Target sequence, an excisionase family DNA binding protein from Capnocytophaga: MENISIVQNQTLEHILKKMDKLEVMIKDLRARRGQEMLTHKEVQMLLKCSRNKLEDLVRDGFIKKIQPDGKGKKVLFKRSEIEQYIENNEKIGSSKYYIPKTGASC

Starting minibinder sequence: SPHMFIRPPRPNGDGTATMGLYVQPKPDEPDDYYEATGPKSEDGVTFRLRIPREYAEEARRRIAAREKGATARVVPDDDPDYAIVIITFPP

Predicted complex (target, then binder):
Amino acid sequence: MENISIVQNQTLEHILKKMDKLEVMIKDLRARRGQEMLTHKEVQMLLKCSRNKLEDLVRDGFIKKIQPDGKGKKVLFKRSEIEQYIENNEKIGSSKYYIPKTGASC
Amino acid sequence: SPHMFIRPPRPNGDGTATMGLYVQPKPDEPDDYYEATGPKSEDGVTFRLRIPREYAEEARRRIAAREKGATARVVPDDDPDYAIVIITFPP
């Protein structure tokens, strides 16, 4: 009986430590997903919006574009940037005053 | 062949201009976007678009056909998966 109780406690502690490790791994995977680069096509699919709408969102500064490989190449977007836009839109509503803080043209 | 939509040059206000190319790989699908900046001169403006090699000749042909006075040529890129389309627009 004592040996069974000691093994059960050690097993519980091991399970709890694995659950903590899994939680850390899940948080890391979510952070890495946010750094994922999305194409213009993928963002249109994610937002279910037209080419022109996404162009407007970028021009108006709601969503920032990047060209990590340099000018003349494909335009990309960071997933975290798109997810932030979605979250902001849900809280404020789609037609209200969206005045992003952008000083640079791109 | 993919559908392509050209955003003609727009000045940036600093002596350069920007052009873009949307590529729709399949009908009814969203498109990818490629964007280049080039210096303006008395002779016009020249852009270098680095796009997947399979799209380069179609891009050249559409730019040459659709953009008045524009010329385009395809040159190889160091990466064989890509090509460079060199596009010149008149002033």

The site is rich in positive charge. It includes the target's helical residues His40, Lys41, Gln44, Arg51, Asn52 and Glu55, and a loop region from Lys65 to Val75, against which the binder lays its third strand. All structures and changes in binding here are computed, and none has been measured.

Each mutant is compared with the parent sequence, meaning the best design so far. Edited residues always belong to the binder, and the partners they touch belong to the target.

What happens with aspartate in place of Glu29 and glutamate in place of Asp32? Glu29, in a loop, forms a salt bridge with Lys41. Asp32, on the third strand, hydrogen-bonds to Thr39 and the Lys41 backbone and pairs with Lys74.

Prediction: Affinity is predicted to be lower, and no reliable complex emerges. Both charges are preserved, so side-chain length may matter.

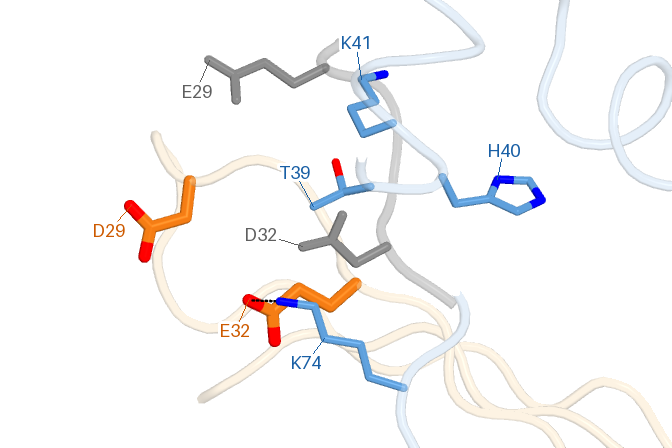
Glutamate in place of Asp32 and aspartate in place of Glu29 near target Thr39, Lys41 and Lys74, with old side chains gray, new ones orange and target residues blue. Each close-up shows one of several predicted models, with close polar atoms joined by dashes; a bond that most other predictions lack is treated as absent in the text.

How does the binder fare with tyrosine in place of both Arg7 and Leu49? Arg7, on the first strand, bonds to Asn52 and Glu55 near the like-charged Arg51. Leu49, on the fourth, rests on Gly72.

Prediction: The pair is computed to be unfavorable, leaving the binder's position uncertain. Tyrosine cannot form arginine's salt bridge, and either ring might fit poorly.

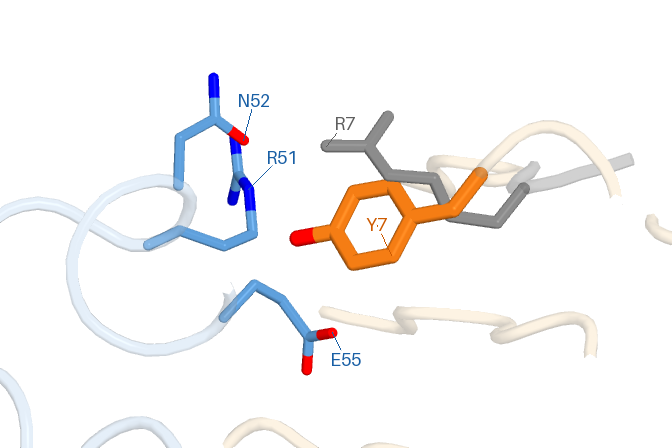
Tyrosine in place of Arg7, beside target Arg51, Asn52 and Glu55.

What about arginine in place of both Pro30 and Tyr33? Pro30, in a loop, lies against Lys41, Gln44 and Met45. Tyr33, on the third strand, contacts His40 and Val75 and pairs backbones with Val75.

Prediction: Predicted affinity is lower, without a dependable pose. Added positive charge probably suits this basic surface badly.

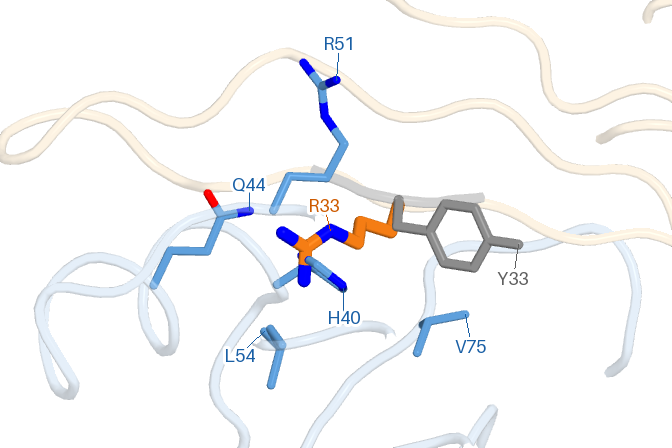
Arginine in place of Tyr33, overlaid on the parent pose near target His40, Arg51 and Val75.

What follows from lysine in place of Tyr33 and tryptophan in place of Glu35? Tyr33 sits against His40 and Val75. Its strand neighbor Glu35 forms a salt bridge with Lys65, and its backbone bonds to Gln67, Gly72 and Lys73.

Prediction: This mutant is computed to be unfavorable, with no trustworthy placement. It gives up both a packed ring and a charge pair, and either loss could be responsible.

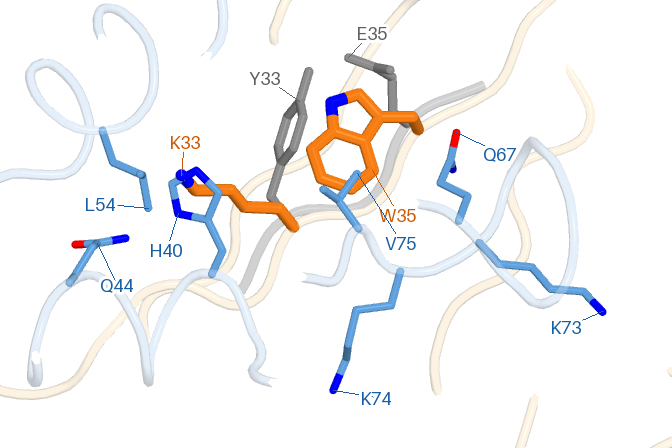
Tryptophan in place of Glu35 and lysine in place of Tyr33, overlaid on the parent pose near target His40, Gln67 and Val75.

What is the effect of aspartate in place of Pro30 and phenylalanine in place of Tyr34? Pro30 touches Lys41, Gln44 and Met45, while Tyr34, on the third strand, leans on Lys74.

Prediction: Predicted affinity is about the same, and the parent sequence stays. Asp30 touches only Lys41, and binder Asp31 loses its hydrogen bonds to Lys41 and Gln44. Phe34 lies against Lys73 and Lys74, suggesting that the hydroxyl is dispensable here.

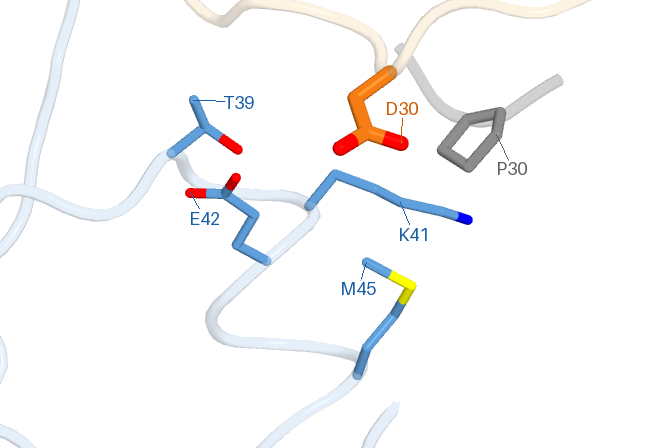
Aspartate in place of Pro30, near target Thr39, Lys41 and Met45.

How do serine in place of Asp31 and asparagine in place of Asp32 compare? Asp31, in the loop, bonds to Lys41 and Gln44 and pairs with Arg51. Asp32 engages Thr39, Lys41 and Lys74.

Prediction: Predicted affinity is lower, and the pose is unresolved. Neutral side chains can still hydrogen-bond, so the missing salt bridges are a likely cause.

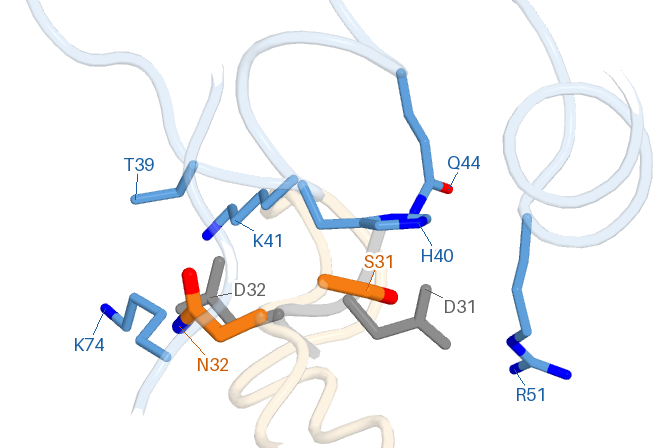
Serine in place of Asp31 and asparagine in place of Asp32, overlaid on the parent pose near target Lys41, Arg51 and Lys74.

What results from isoleucine in place of Phe5 and glutamate in place of Asp31? Phe5, on the first strand, lies against Arg51, the salt-bridge partner of Asp31, which also bonds to Lys41 and Gln44.

Prediction: Predicted affinity is much higher, and this becomes the parent sequence. Ile5 only grazes Arg51, and Glu31 retains just the salt bridge. Binder Pro30 loses its contacts, while binder Arg10 approaches the target's Arg59. A longer acid may reach Arg51 more comfortably, but these contacts do not explain the gain, and neither edit is tested alone.

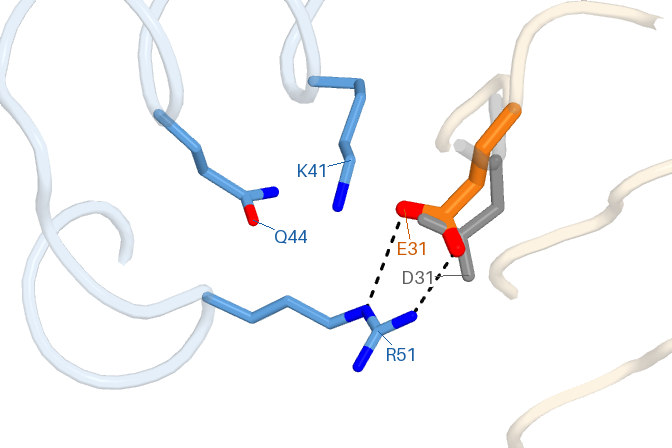
Glutamate in place of Asp31, near target Lys41, Gln44 and Arg51.

What happens with glutamate in place of Asp32 and phenylalanine in place of Tyr34? Asp32 now pairs with Lys74, and Tyr34 lies along Lys73 and Lys74.

Prediction: The combination is computed to be strongly unfavorable, with no credible pose. Phe34 was tolerated earlier, so suspicion falls on Glu32, although the parent sequence has since changed.

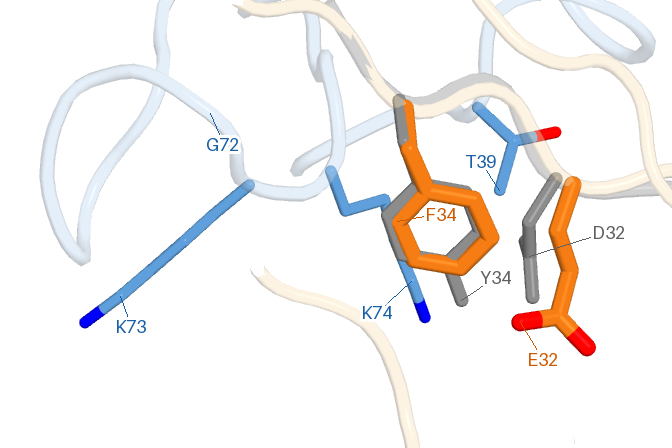
Phenylalanine in place of Tyr34 and glutamate in place of Asp32, overlaid on the parent pose near target Thr39, Lys73 and Lys74.

What about asparagine in place of Arg10 and methionine in place of Leu49? Arg10, in a loop, rests against Arg59 despite their like charges. Leu49 just brushes Gly72.

Prediction: Predicted affinity is lower. Met49 brushes Gly72 much as leucine did, but Asn10 makes no lasting contact. Arginine's packing may be worth more than the repulsion costs.

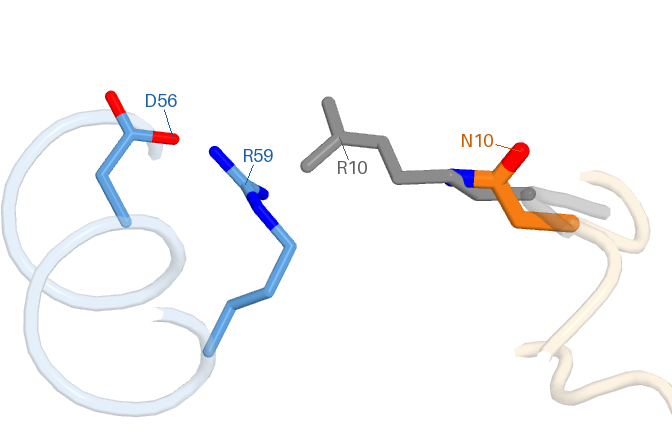
Asparagine in place of Arg10, near target Asp56 and Arg59.

How does the binder respond to serine in place of Arg7 and alanine in place of Ile63? Arg7 hydrogen-bonds to Asn52 and pairs with Glu55. Ile63, in the helix, has no steady partner.

Prediction: The edits are computed to be roughly neutral and are not kept. Ala63 makes no steady contact either. Ser7 hydrogen-bonds to Glu55, and binder Tyr33 now touches that residue too, perhaps compensating for the salt bridge.

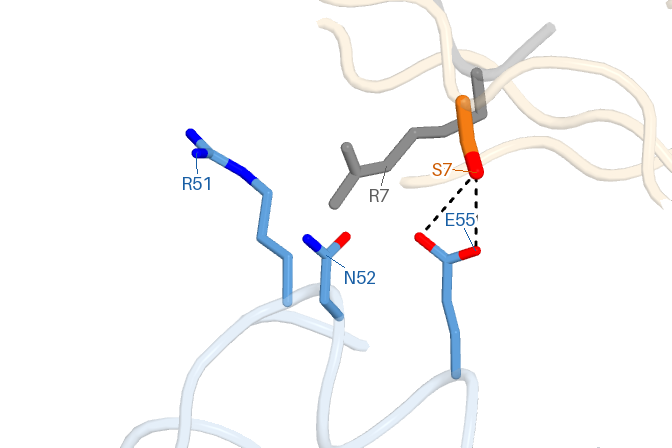
Serine in place of Arg7, beside target Arg51, Asn52 and Glu55.

What follows from lysine in place of both Arg10 and Glu31? Arg10 lies against Arg59, and Glu31 pairs with Arg51.

Prediction: Predicted affinity is far lower, and the binder finds no settled position. Lys31 would turn attraction to Arg51 into repulsion, though Lys10 may also contribute.

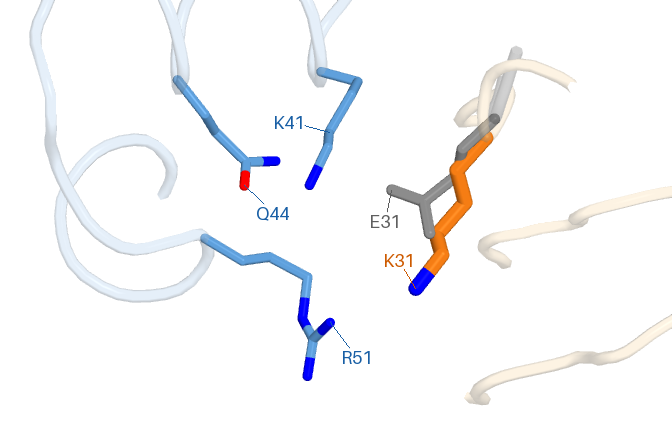
Lysine in place of Glu31, near target Lys41, Gln44 and Arg51.

What is the effect of aspartate in place of Glu35 and alanine in place of Pro91? Glu35 pairs with Lys65 and bonds through its backbone to Gln67, Gly72 and Lys73. Pro91, the final residue, has no steady partner.

Prediction: The pair is computed to be favorable and is carried forward. Asp35 preserves those bonds, adds another to Gln67 and packs against Val75, while binder Arg50 gains a hydrogen bond to the backbone of target Asp69. Ala91 makes no steady contact, so a closer fit of the shorter acid is the likelier explanation.

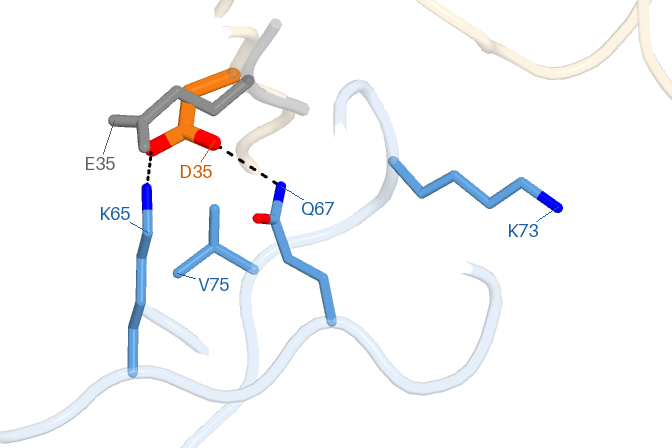
Aspartate in place of Glu35, among target Lys65, Gln67, Lys73 and Val75.

How do alanine in place of Arg10 and threonine in place of Ile51 compare? Arg10 now forms a salt bridge with Asp56 besides touching Arg59. Ile51, on the fourth strand, grazes Gly72.

Prediction: Predicted affinity is much lower, with no reliable pose. Alanine cannot pair with Asp56, and the more polar threonine might also disturb the binder's own packing.

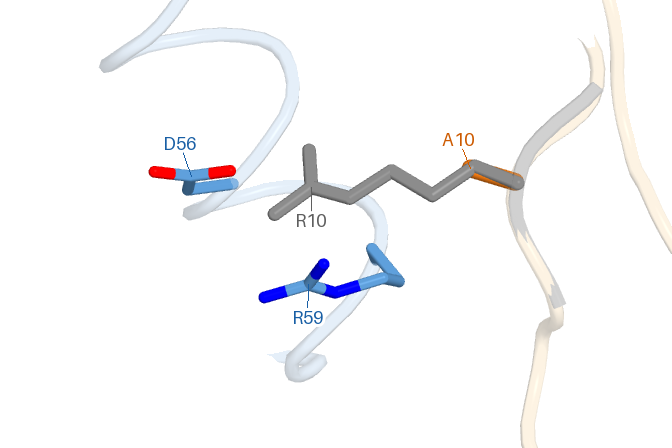
Alanine in place of Arg10, overlaid on the parent pose near target Asp56 and Arg59.

What results from glutamine in place of Tyr22 and methionine in place of Asp32? Tyr22, on the second strand, contacts His40, Arg51 and Glu55, hydrogen-bonding to the last. Asp32 pairs with Lys74.

Prediction: These edits are computed to be highly unfavorable, and the binding arrangement is uncertain. Losing the broad ring, the acid or both could account for it.

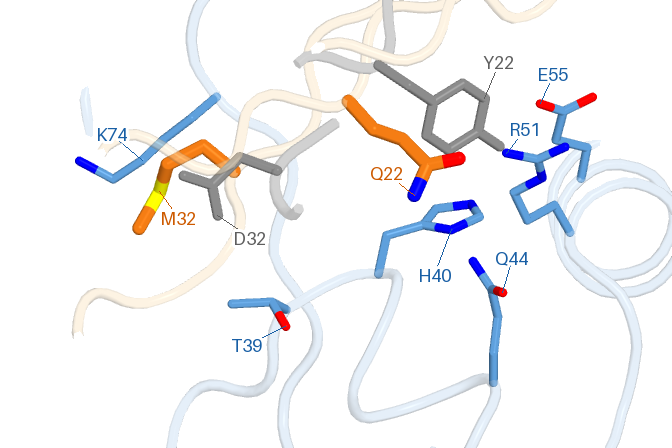
Glutamine in place of Tyr22 and methionine in place of Asp32, near target His40, Arg51, Glu55 and Lys74.

What happens with leucine in place of Lys40 and threonine in place of Ile84? Neither the binder's Lys40, in a loop, nor its Ile84, on the sixth strand, steadily touches the target.

Prediction: Predicted affinity is higher, and this becomes the parent sequence. Neither new residue makes steady contact, and the bonds from binder Asp35 to Gly72 and binder Arg50 to Asp69 disappear. The contacts do not explain the gain, which may be indirect.

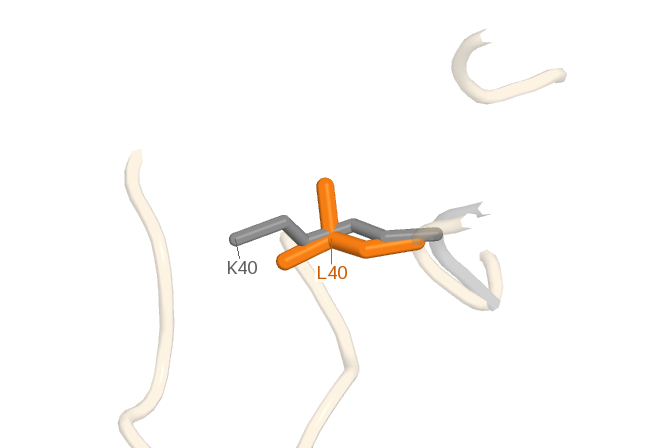
Leucine in place of binder Lys40, with no target residue close enough to draw.

What about glutamate in place of both Asp32 and Asp35? Asp32 pairs with Lys74, while Asp35 pairs with Lys65, bonds to Gln67 and touches Val75.

Prediction: Predicted affinity is far lower, although both salt bridges survive and Glu35 bonds to the Gly72 and Lys73 backbone. The side-chain hydrogen bond to Gln67 goes, as do binder Arg7's packing on Glu55 and binder Arg10's bridge to Asp56. The longer acids may shift the binder at the expense of contacts elsewhere.

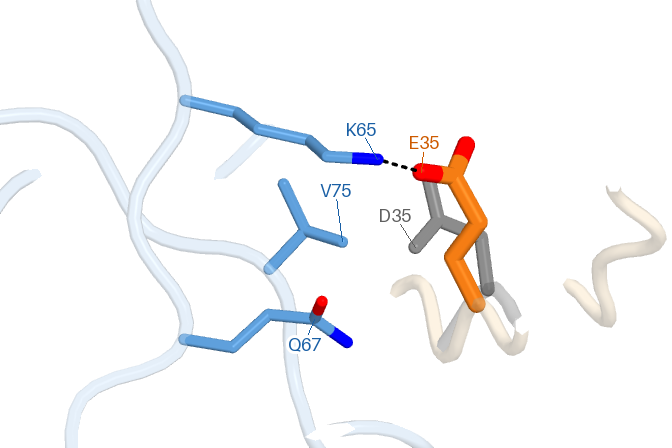
Glutamate in place of Asp35, among target Lys65, Gln67 and Val75.

How does the binder fare with tryptophan in place of Arg10 and isoleucine in place of Glu31? Arg10 pairs with Asp56 near Arg59, and Glu31 pairs with Arg51.

Prediction: The mutant is computed to be strongly unfavorable and has no dependable pose. Hydrophobic side chains can replace neither salt bridge, which plausibly explains the drop.

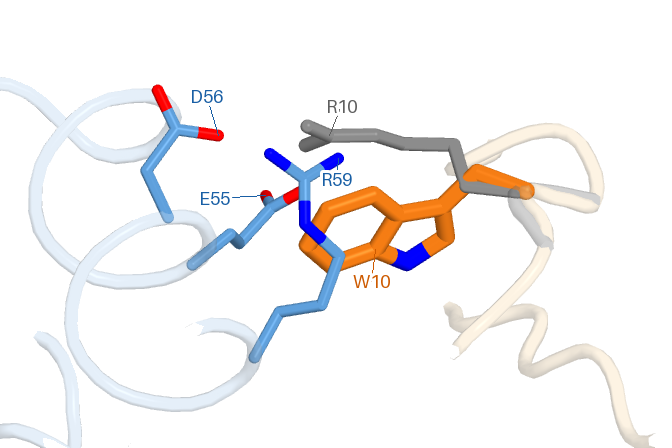
Tryptophan in place of Arg10, overlaid on the parent pose near target Glu55, Asp56 and Arg59.

The best design overall carries Ile5, Glu31, Asp35, Leu40, Thr84 and Ala91. Its interface is confidently modelled, and its predicted affinity is much higher than that of the starting binder.

Final sequence: SPHMIIRPPRPNGDGTATMGLYVQPKPDEPEDYYDATGPLSEDGVTFRLRIPREYAEEARRRIAAREKGATARVVPDDDPDYATVIITFPA

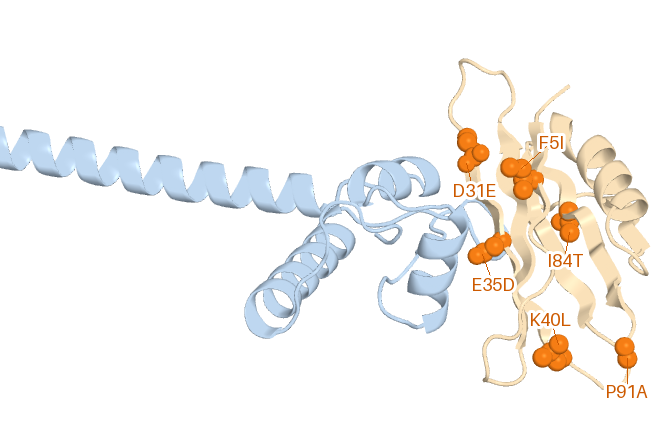
The final complex, with the target pale blue, the binder pale orange and side chains that differ from the start as orange spheres.

Since all edits come in pairs, the preferences at single positions are inferences. The predictions favor a row of binder acids facing the target's basic residues: glutamate at 31 for Arg51, aspartate at 32 for Lys74, and aspartate at 35 for Lys65 and Gln67. Binder Asp79 adds a salt bridge to Lys73. They also favor arginine at 10 for the target's Asp56, while position 7 appears to accept either arginine or serine facing Glu55.

Aromatic rings supply much of the packing, with binder Tyr22 against His40 and Arg51, Tyr33 against His40 and Val75, and Tyr34 and Tyr82 along Lys73. Backbone bonds from binder Tyr33 to Val75 and binder Arg50 to Gly72 hold the strands to the target's loop. The predictions argue against positive charge at binder positions 31 and 33, removing these acids or rings, replacing Arg10, and lengthening the aspartates at 32 and 35, even with their charge preserved.